# Fitting a minibinder to the edge of LptA

A tyrosine sits among aliphatic side chains near the edge of a β-sheet in LptA, the lipopolysaccharide export protein of Halomonas. The starting design, an 82-residue minibinder, pairs a strand with that edge and lays its second helix across the tyrosine and its neighbours.

Target sequence: MKAIIYTALFSTTLFALTMPLSALAQTSQQAPVEVEADRLDLDQRAGTAVYTGDVDIRQGEMQLRGERVEIERNEAGELSKATSTGERAYLRHQVEGQDGPTEGWARRIIYHVAERRVELIDQAELIQLEDTFTGGRLEYFIDREVIQARSDVDGSEPQRIRMTLQPEQ

Starting binder: NSEEESEEERRRRFQEMLIAIAELIESQQPDLEIEIDFDDDGKISIEFSGGKPTAENGALFLLLYFFFNAEEEEEEEEEEEQ

Predicted structure:
């Protein structure tokens, strides 16, 4: 028992220190996370990481861009939320085998990792194939590729929801 | 039985790891300069100049940060149980 535990701890630590980035990404996911930015600020007490300076984050067919991207972790230490802001921030998602990508713009884009749900807030626009959605707040569910538009009914000024759908020929 | 690593020792180890990684990246990308600033409040600033890190190297600091924070949470739970 102790020898097995010792070997597992030693191997895990050695892999983390000596493994190339691609192998680490493969252990947690199939595609590596790629980040371009000018600056990274870490706050150990808040448990946050903030990239700034024309940020571009990619993983597989998912891309998030903004002037600032804040990344948070949950109580288990796993990535839980990524918030991109800009004038406007940008989202792209392409599912393998789909005709085209889903693209989105908003002043704030929030990716909720566990729910695989994206919120686009303030001047939000989503384009899926030839369908266009605009509003103050849109939601995109990555696994179902479903777009939901919501009026803000909590006392904030509501924004008109507009849809432009292309009929099937 | 294992002894808990002090918060100061854990923080110093993480800082040394960040510096070592920055030096490794600079050896791979000689035109890139990486500046790291550590403050007393546990905030760390990492700036890239002369160029940008490769996309893989840009993500590396984030991955190490998450790994370190997972270890930190485990130690905090043990302290609360005292």
């Amino acid at each position: 028992m102790k020898a097995i535990i010792y070997t597992a701890l030693f191997s895990t630590t050695l892999f983390a220190l000596t493994m190339p980035l691609s192998a680490l990404a493969q252990t947690s996911q199939q595609a590596p996370v790629e980040v371009e930015a000018d600056r990274l600020d870490l706050d150990q007490r808040a448990g946050t990481a903030v990239y700034t300076g024309d940020v571009d984050i990619r993983q597989g067919e998912m891309q998030l861009r903004g002037e600032r991207v804040e990344i948070e972790r949950n109580e288990a230490g796993e990535l839980s939320k990524a918030t991109s802001t800009g004038e406007r921030a940008y989202l792209r998602h392409q599912v393998e085998g789909q005709d085209g990508p889903t693209e989105g713009w908003a002043r704030r884009i929030i990716y909720h990792v566990a729910e695989r749900r994206v919120e686009l807030i303030d001047q939000a626009e989503l384009i899926q194939l030839e369908d266009t959605f605009t509003g103050g707040r849109l939601e995109y569910f990555i696994d179902r590729e479903v777009i939901q538009a919501r009026s803000d009914v909590d006392g904030s000024e509501p924004q008109r929801i507009r849809m432009t759908l292309q009929p099937e020929q | 039985n294992s002894e808990e690593e002090s918060e100061e020792e854990r923080r110093r180890r993480f800082q040394e790891m960040l510096i070592a990684i920055a030096e490794l990246i600079e050896s791979q990308q000689p035109d890139l300069e990486i500046e790291i600033d550590f403050d007393d409040d546990g905030k760390i600033s990492i700036e890239f100049s002369g160029g940008k890190p490769t996309a893989e190297n840009g993500a590396l600091f984030l991955l190490l940060y998450f790994f370190f924070n997972a270890e930190e949470e485990e130690e905090e739970e043990e302290e609360e149980e005292q």

All structures here are computed, and each effect on binding is a judgement drawn from a predicted interface, not a measurement. Each candidate is made from, and compared with, the best design so far, called the template.

## 1. Aspartate 41 to isoleucine

What aspartate 41 to isoleucine produces is unaltered predicted binding. This binder loop residue hydrogen-bonds to the target's Arg45 through its backbone, which isoleucine does equally well. The template stands.

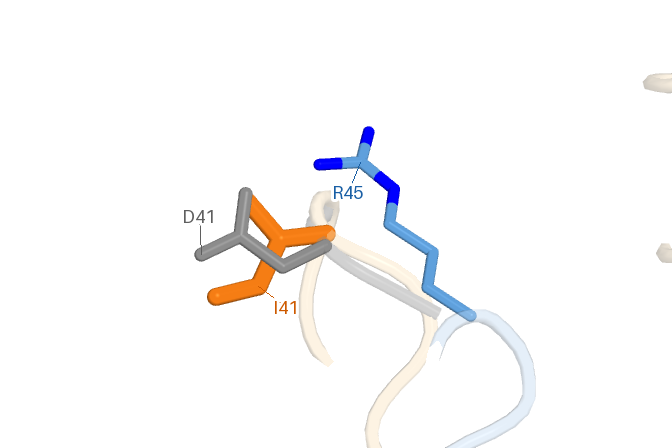
Aspartate 41 to isoleucine beside target Arg45, with the old side chain gray, the new one orange and the target blue. In every panel, a dashed line is a polar contact in that particular model; some don't hold up in repeat predictions, and the text doesn't count them.

## 2. Phenylalanine 61 to tyrosine

Phenylalanine 61 to tyrosine yields a looser binder in the model. Phe61, on the second helix, rests against the target's Leu40, but the candidate finds no reliable docking position. The added hydroxyl may be hard to accommodate in these oily surroundings. The edit is dropped.

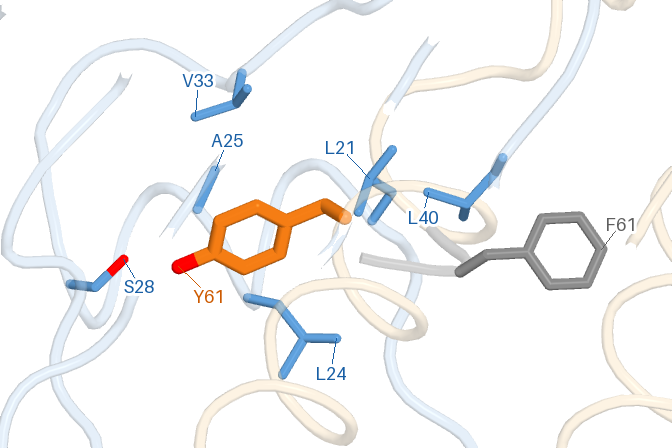
Phenylalanine 61 to tyrosine, overlaid on the earlier pose near target Leu21, Leu24, Val33 and Leu40.

## 3. Serine 45 to glutamate

Carrying serine 45 to glutamate, the binder is predicted to bind like the template. On the pairing strand, serine hydrogen-bonds to the target's Arg39 and Asp41. Glutamate forms a salt bridge with the first but brings negative charge near the second, and the effects plausibly cancel. Serine stays.

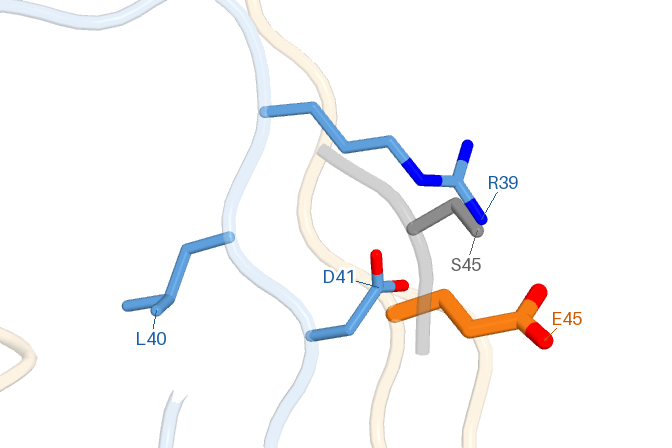
Serine 45 to glutamate beside target Arg39, Leu40 and Asp41.

## 4. Edits at 58, 61, 65 and 68

Glycine 58 to alanine, phenylalanine 61 to leucine, tyrosine 65 to phenylalanine and phenylalanine 68 to tyrosine together draw a computed call of worse. The binder shifts. Ala58 meets the target's Val35 but lacks glycine's backbone hydrogen bond to Tyr51, and Leu61 lets go of the target's Leu40. Phe65 still packs but cannot make tyrosine's hydrogen bonds to the target backbone at Asp43 and Thr48, while Tyr68 only grazes the target's Gln44. No single edit can be blamed, and none is kept.

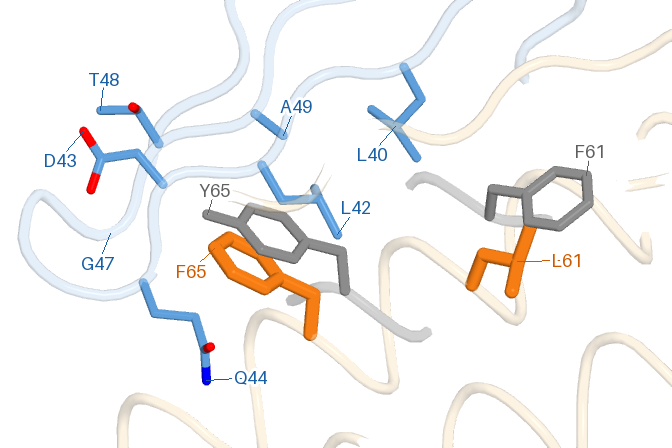
Tyrosine 65 to phenylalanine and phenylalanine 61 to leucine, with target Leu40, Leu42, Asp43 and Thr48.

## 5. Edits at 46, 52, 61 and 66

What isoleucine 46 to aspartate, lysine 52 to tyrosine, phenylalanine 61 to leucine and phenylalanine 66 to tryptophan produce is much weaker predicted binding. No dependable complex emerges. In the template, Ile46 and Phe61 cover the target's Leu40, Phe66 lies against its Ile71, Arg73 and Leu79, and Lys52 contributes little contact. A charge placed against Leu40 is a reasonable suspect, though untested alone. The set is dropped.

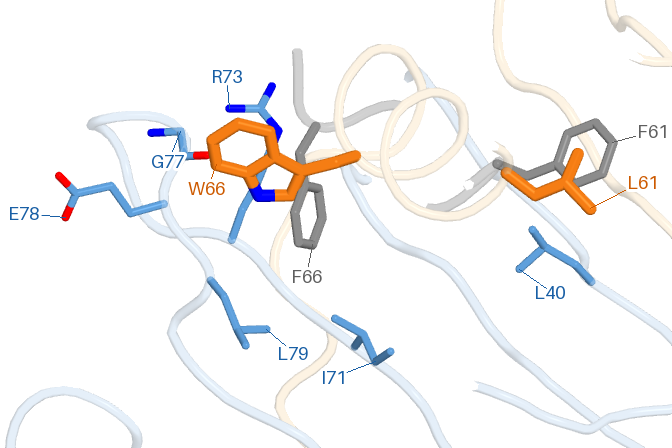
Phenylalanine 66 to tryptophan and phenylalanine 61 to leucine, overlaid on the earlier pose near target Leu40, Ile71, Arg73 and Leu79.

## 6. Lysine 52 to arginine

Lysine 52 to arginine yields a binder predicted to be tighter. From the loop after the pairing strand, lysine only brushes the target. Arginine lies against the target's Ala37, forms a salt bridge with Asp38 and hydrogen-bonds to the backbone of Gly53 and Asp54. The charge is unchanged, so the gain probably comes from the broad guanidinium group, which can serve several acceptors at once. This candidate becomes the template.

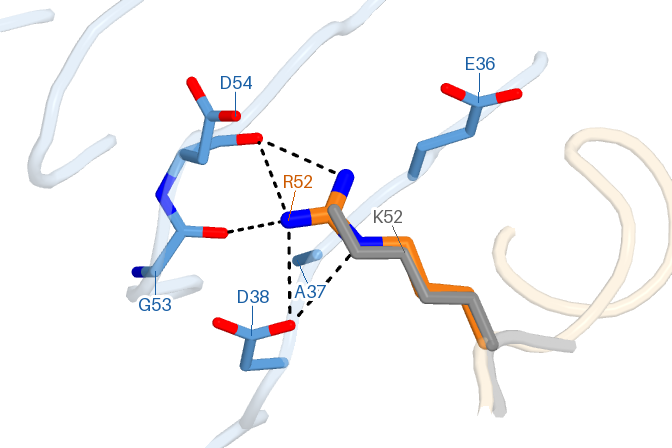
Lysine 52 to arginine among target Ala37, Asp38, Gly53 and Asp54.

## 7. Tyrosine 65 to glutamate

Carrying tyrosine 65 to glutamate, the binder is expected to bind far worse than the template. Tyr65 nestles among the target's Leu42, Gln44, Gly47, Thr48 and Ala49 and hydrogen-bonds to the backbone there. Glutamate holds no lasting contact, and the binder moves. A carboxylate offers neither a ring nor a hydrogen-bond donor, which likely explains the loss. Tyrosine stays.

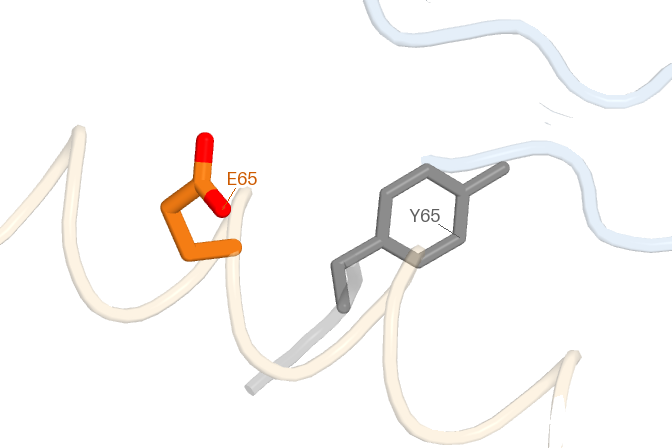
Tyrosine 65 to glutamate, with no target residue near enough to draw.

## 8. Edits at 47, 62, 66 and 77

For glutamate 47 to lysine, leucine 62 to tryptophan, phenylalanine 66 to tyrosine and glutamate 77 to proline, the computed call is worse. Lys47 replaces a salt bridge to the target's Arg39 with like charges side by side. Trp62 extends to the target's Leu79, and Tyr66 bonds to that residue's backbone but leaves Ile71. Position 77 stays off the interface, and the binder shifts overall. Charge reversal and added bulk may both contribute. The template stands.

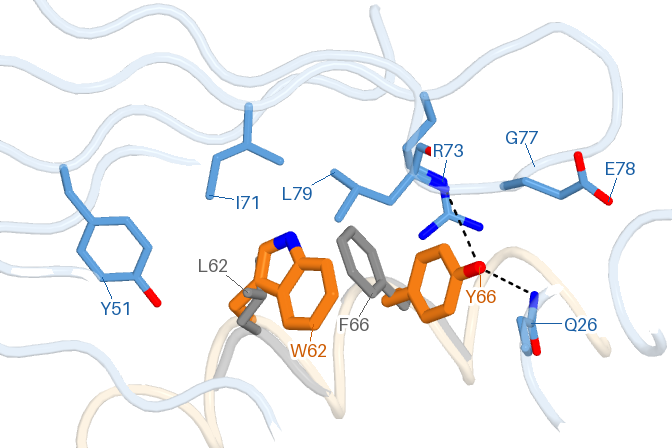
Phenylalanine 66 to tyrosine and leucine 62 to tryptophan, with target Tyr51, Ile71, Arg73 and Leu79.

## 9. Leucine 62 to histidine

What leucine 62 to histidine produces is weaker binding in the model. Leucine packs against the target's Tyr51 and Ile71, whereas histidine only hydrogen-bonds to Tyr51. The binder's Gly58 also loses its bond to that tyrosine, and its Ala59 parts from the target's Val33 and Val35. A polar bond seems a poor exchange for this nonpolar fit, and leucine stays.

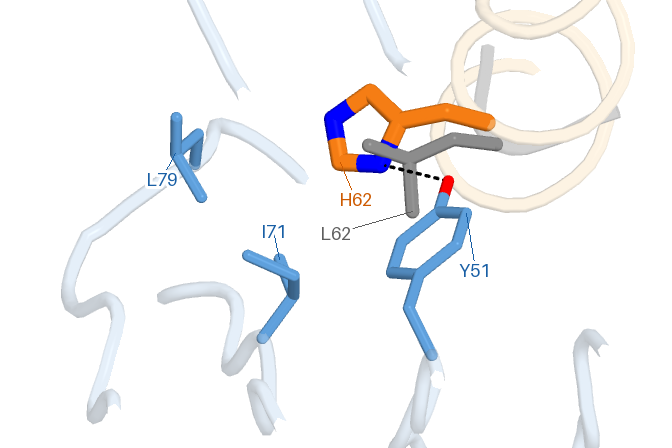
Leucine 62 to histidine beside target Tyr51, Ile71 and Leu79.

## 10. Asparagine 69 to leucine

Asparagine 69 to leucine yields a tighter binder, by prediction. Asparagine, further along the second helix, touches and hydrogen-bonds to the target's Arg73. Leucine packs against both Arg73 and Gly47 and bonds to the arginine through its own backbone, while the binder's Phe68 settles against the target's Gln44. Arginine has a hydrocarbon stem, which may explain why a nonpolar neighbour suits it. This is the new template.

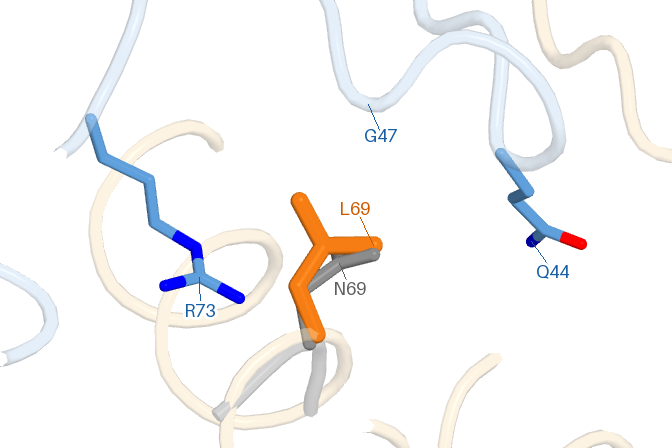
Asparagine 69 to leucine near target Gln44, Gly47 and Arg73.

## 11. Serine 45 to glutamate, on the current template

Carrying serine 45 to glutamate, this template is predicted to bind much as it does without it. Serine now makes only glancing contact. Glutamate again sets attraction to the target's Arg39 against repulsion from its Asp41, and is not adopted.

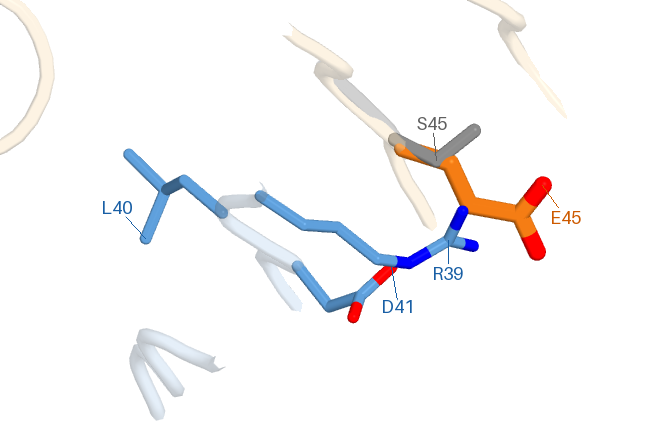
Serine 45 to glutamate next to target Arg39 and Asp41.

## 12. Tyrosine 65 to histidine

For tyrosine 65 to histidine, the computed call is no difference. The smaller ring covers less of the target but retains Leu42, Gln44 and the hydrogen bond to the Thr48 backbone. The binder's Phe14, Ile44 and Leu69 also close on the target's Gln44. Unlike glutamate, histidine preserves both a ring and a donor, which apparently suffices. The template keeps tyrosine.

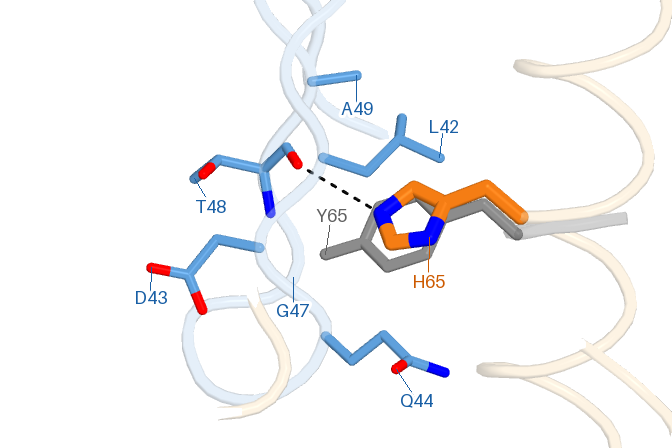
Tyrosine 65 to histidine among target Leu42, Gln44 and Thr48.

## 13. Alanine 55 to leucine

What alanine 55 to leucine produces is far weaker predicted binding. Near the start of the second helix, alanine sits against the target's Glu34 and Glu36 and makes a backbone hydrogen bond with Val35. Leucine keeps all this and adds packing on Val35, though the binder's Ala59 slips off Glu34. These contacts do not explain so large a loss. Alanine stays.

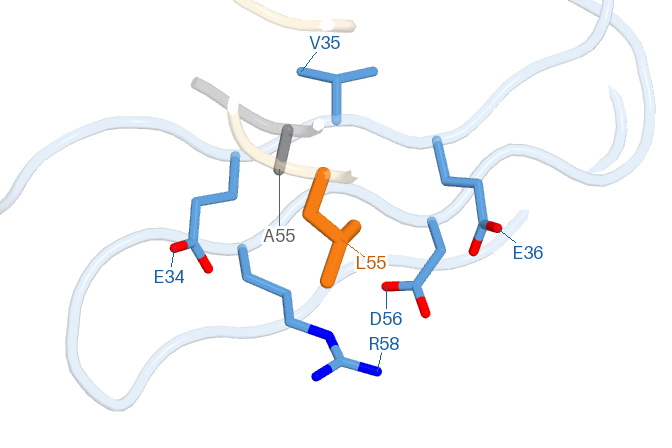
Alanine 55 to leucine beside target Glu34, Val35 and Glu36.

## 14. Glutamate 56 to tryptophan

Glutamate 56 to tryptophan yields a much looser binder in the model. The edit removes a like-charge approach to the target's Glu34 and reaches its Leu21. However, the binder's Arg52 loses the target's Ala37 and Gly53, and its Phe48 loses Arg39. The large ring may unsettle the neighbouring loop. It is not kept.

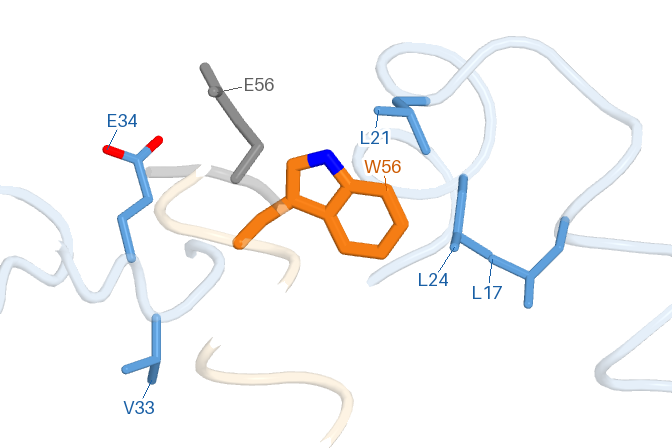
Glutamate 56 to tryptophan near target Leu21, Leu24 and Glu34.

## 15. Edits at 55, 65, 67 and 68

Carrying alanine 55 to proline, tyrosine 65 to histidine, phenylalanine 67 to alanine and phenylalanine 68 to tyrosine, the binder is predicted to bind better than the template. Pro55 retains alanine's contacts, and proline often suits the start of a helix. His65 behaves as it did alone, Ala67 largely withdraws from the target's Leu24, and Tyr68 stays against its Gln44, joined by the binder's Phe14, Ile44 and Leu69. Histidine alone was neutral, and the gain cannot be assigned to any one edit. All four enter the template.

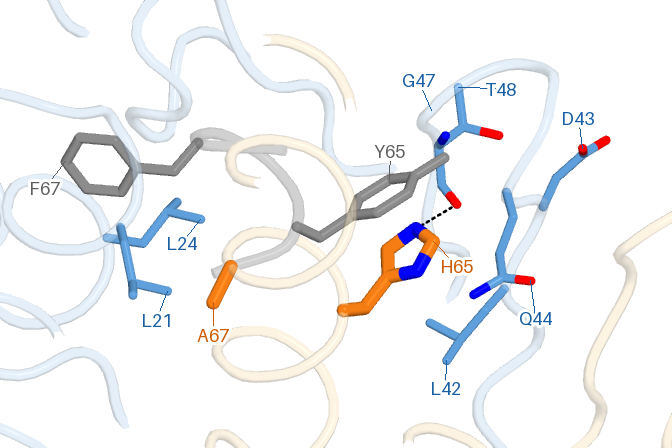
Tyrosine 65 to histidine and phenylalanine 67 to alanine, with target Leu24, Leu42, Gln44 and Thr48.

## 16. Phenylalanine 14 to methionine

For phenylalanine 14 to methionine, the computed call is no change. This first-helix position goes from packing against the target's Gln44 to skimming it, and the binder's Ala59 loses the target's Glu34 and Val35. The ring's contact appears dispensable, but the template is retained.

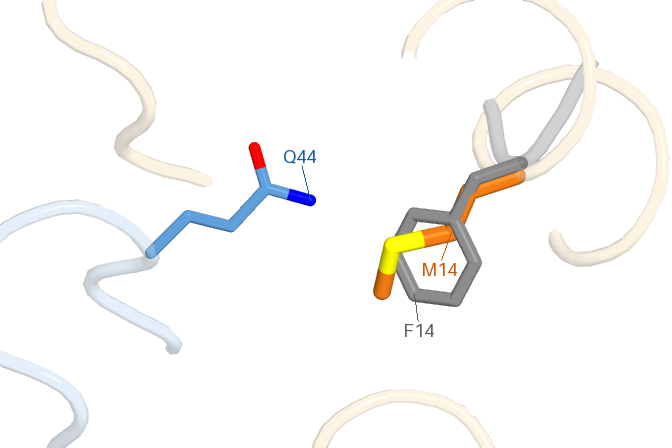
Phenylalanine 14 to methionine beside target Gln44.

## 17. Leucine 63 to tyrosine

What leucine 63 to tyrosine produces is unaltered binding in the model. Leucine scarcely reaches the target's Leu24, while tyrosine packs against Leu21, Leu24 and Val33 and bonds to the Val33 backbone. Losses elsewhere may offset this: the binder's Ile44 leaves the target's Leu42, and its Ala59 leaves Glu34 and Val35. Leucine stays.

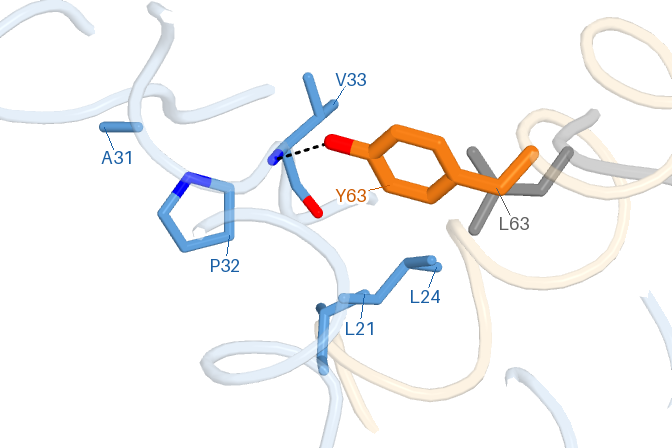
Leucine 63 to tyrosine among target Leu21, Leu24 and Val33.

## 18. Tyrosine 68 to asparagine

Tyrosine 68 to asparagine yields a binder predicted to match the template. Asparagine gives up most of the contact with the target's Gln44, while the binder's Leu60 finds the target's Leu21. A ring seems optional here, and the template stands.

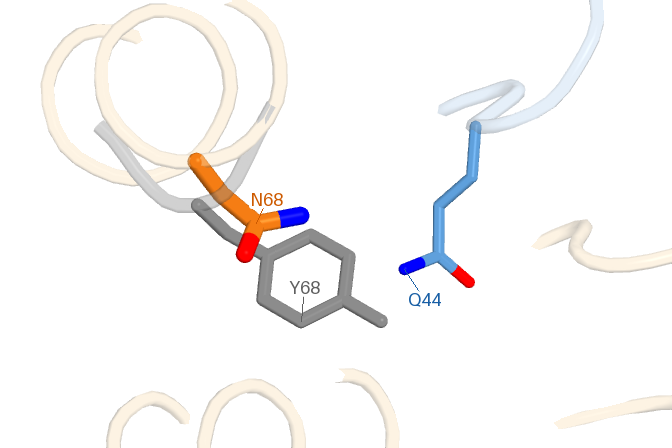
Tyrosine 68 to asparagine beside target Gln44.

## What this target wants

Candidate 15 is the best overall, with a confidently modelled interface and far better predicted binding than the start. It carries Arg52, Pro55, His65, Ala67, Tyr68 and Leu69.

Final binder: NSEEESEEERRRRFQEMLIAIAELIESQQPDLEIEIDFDDDGKISIEFSGGRPTPENGALFLLLHFAYLAEEEEEEEEEEEQ

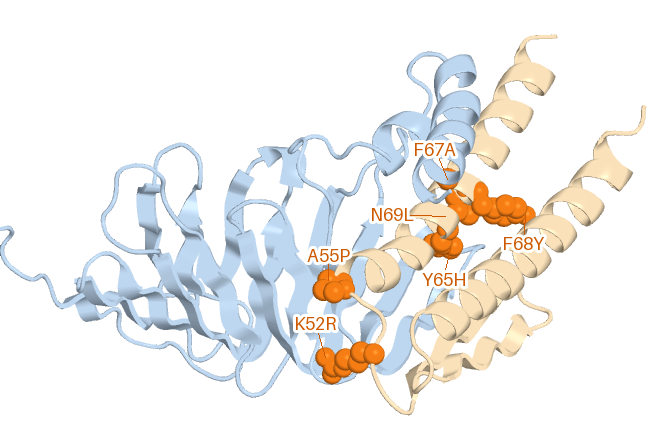
The final complex, target pale blue and binder pale orange, with side chains that differ from the start as orange spheres.

The modelled interface rests on backbone pairing of binder residues 42, 44, 46 and 48 with the target's edge from Asp38 to Gln44, with isoleucines covering the target's Leu40 and Leu42. Binder Glu47 and Glu73 meet the target's Arg39 and Arg73.

The predictions favor arginine at binder position 52, facing the target's Asp38 and nearby backbone, and a compact residue, alanine or proline, at 55. Along the helix they favor phenylalanine over tyrosine at 61, leucine at 62 against the target's Tyr51 and Ile71, a ring that can donate a hydrogen bond at 65, and leucine at 69 beside the target's Arg73. Binder positions 14, 41, 45, 63 and 68 tolerate the replacements tried.

They disfavor added bulk at 55 or 56, added polarity at 61 or 62, and an acid at 65. A new contact is poor evidence of progress until the neighbouring ones are seen to survive.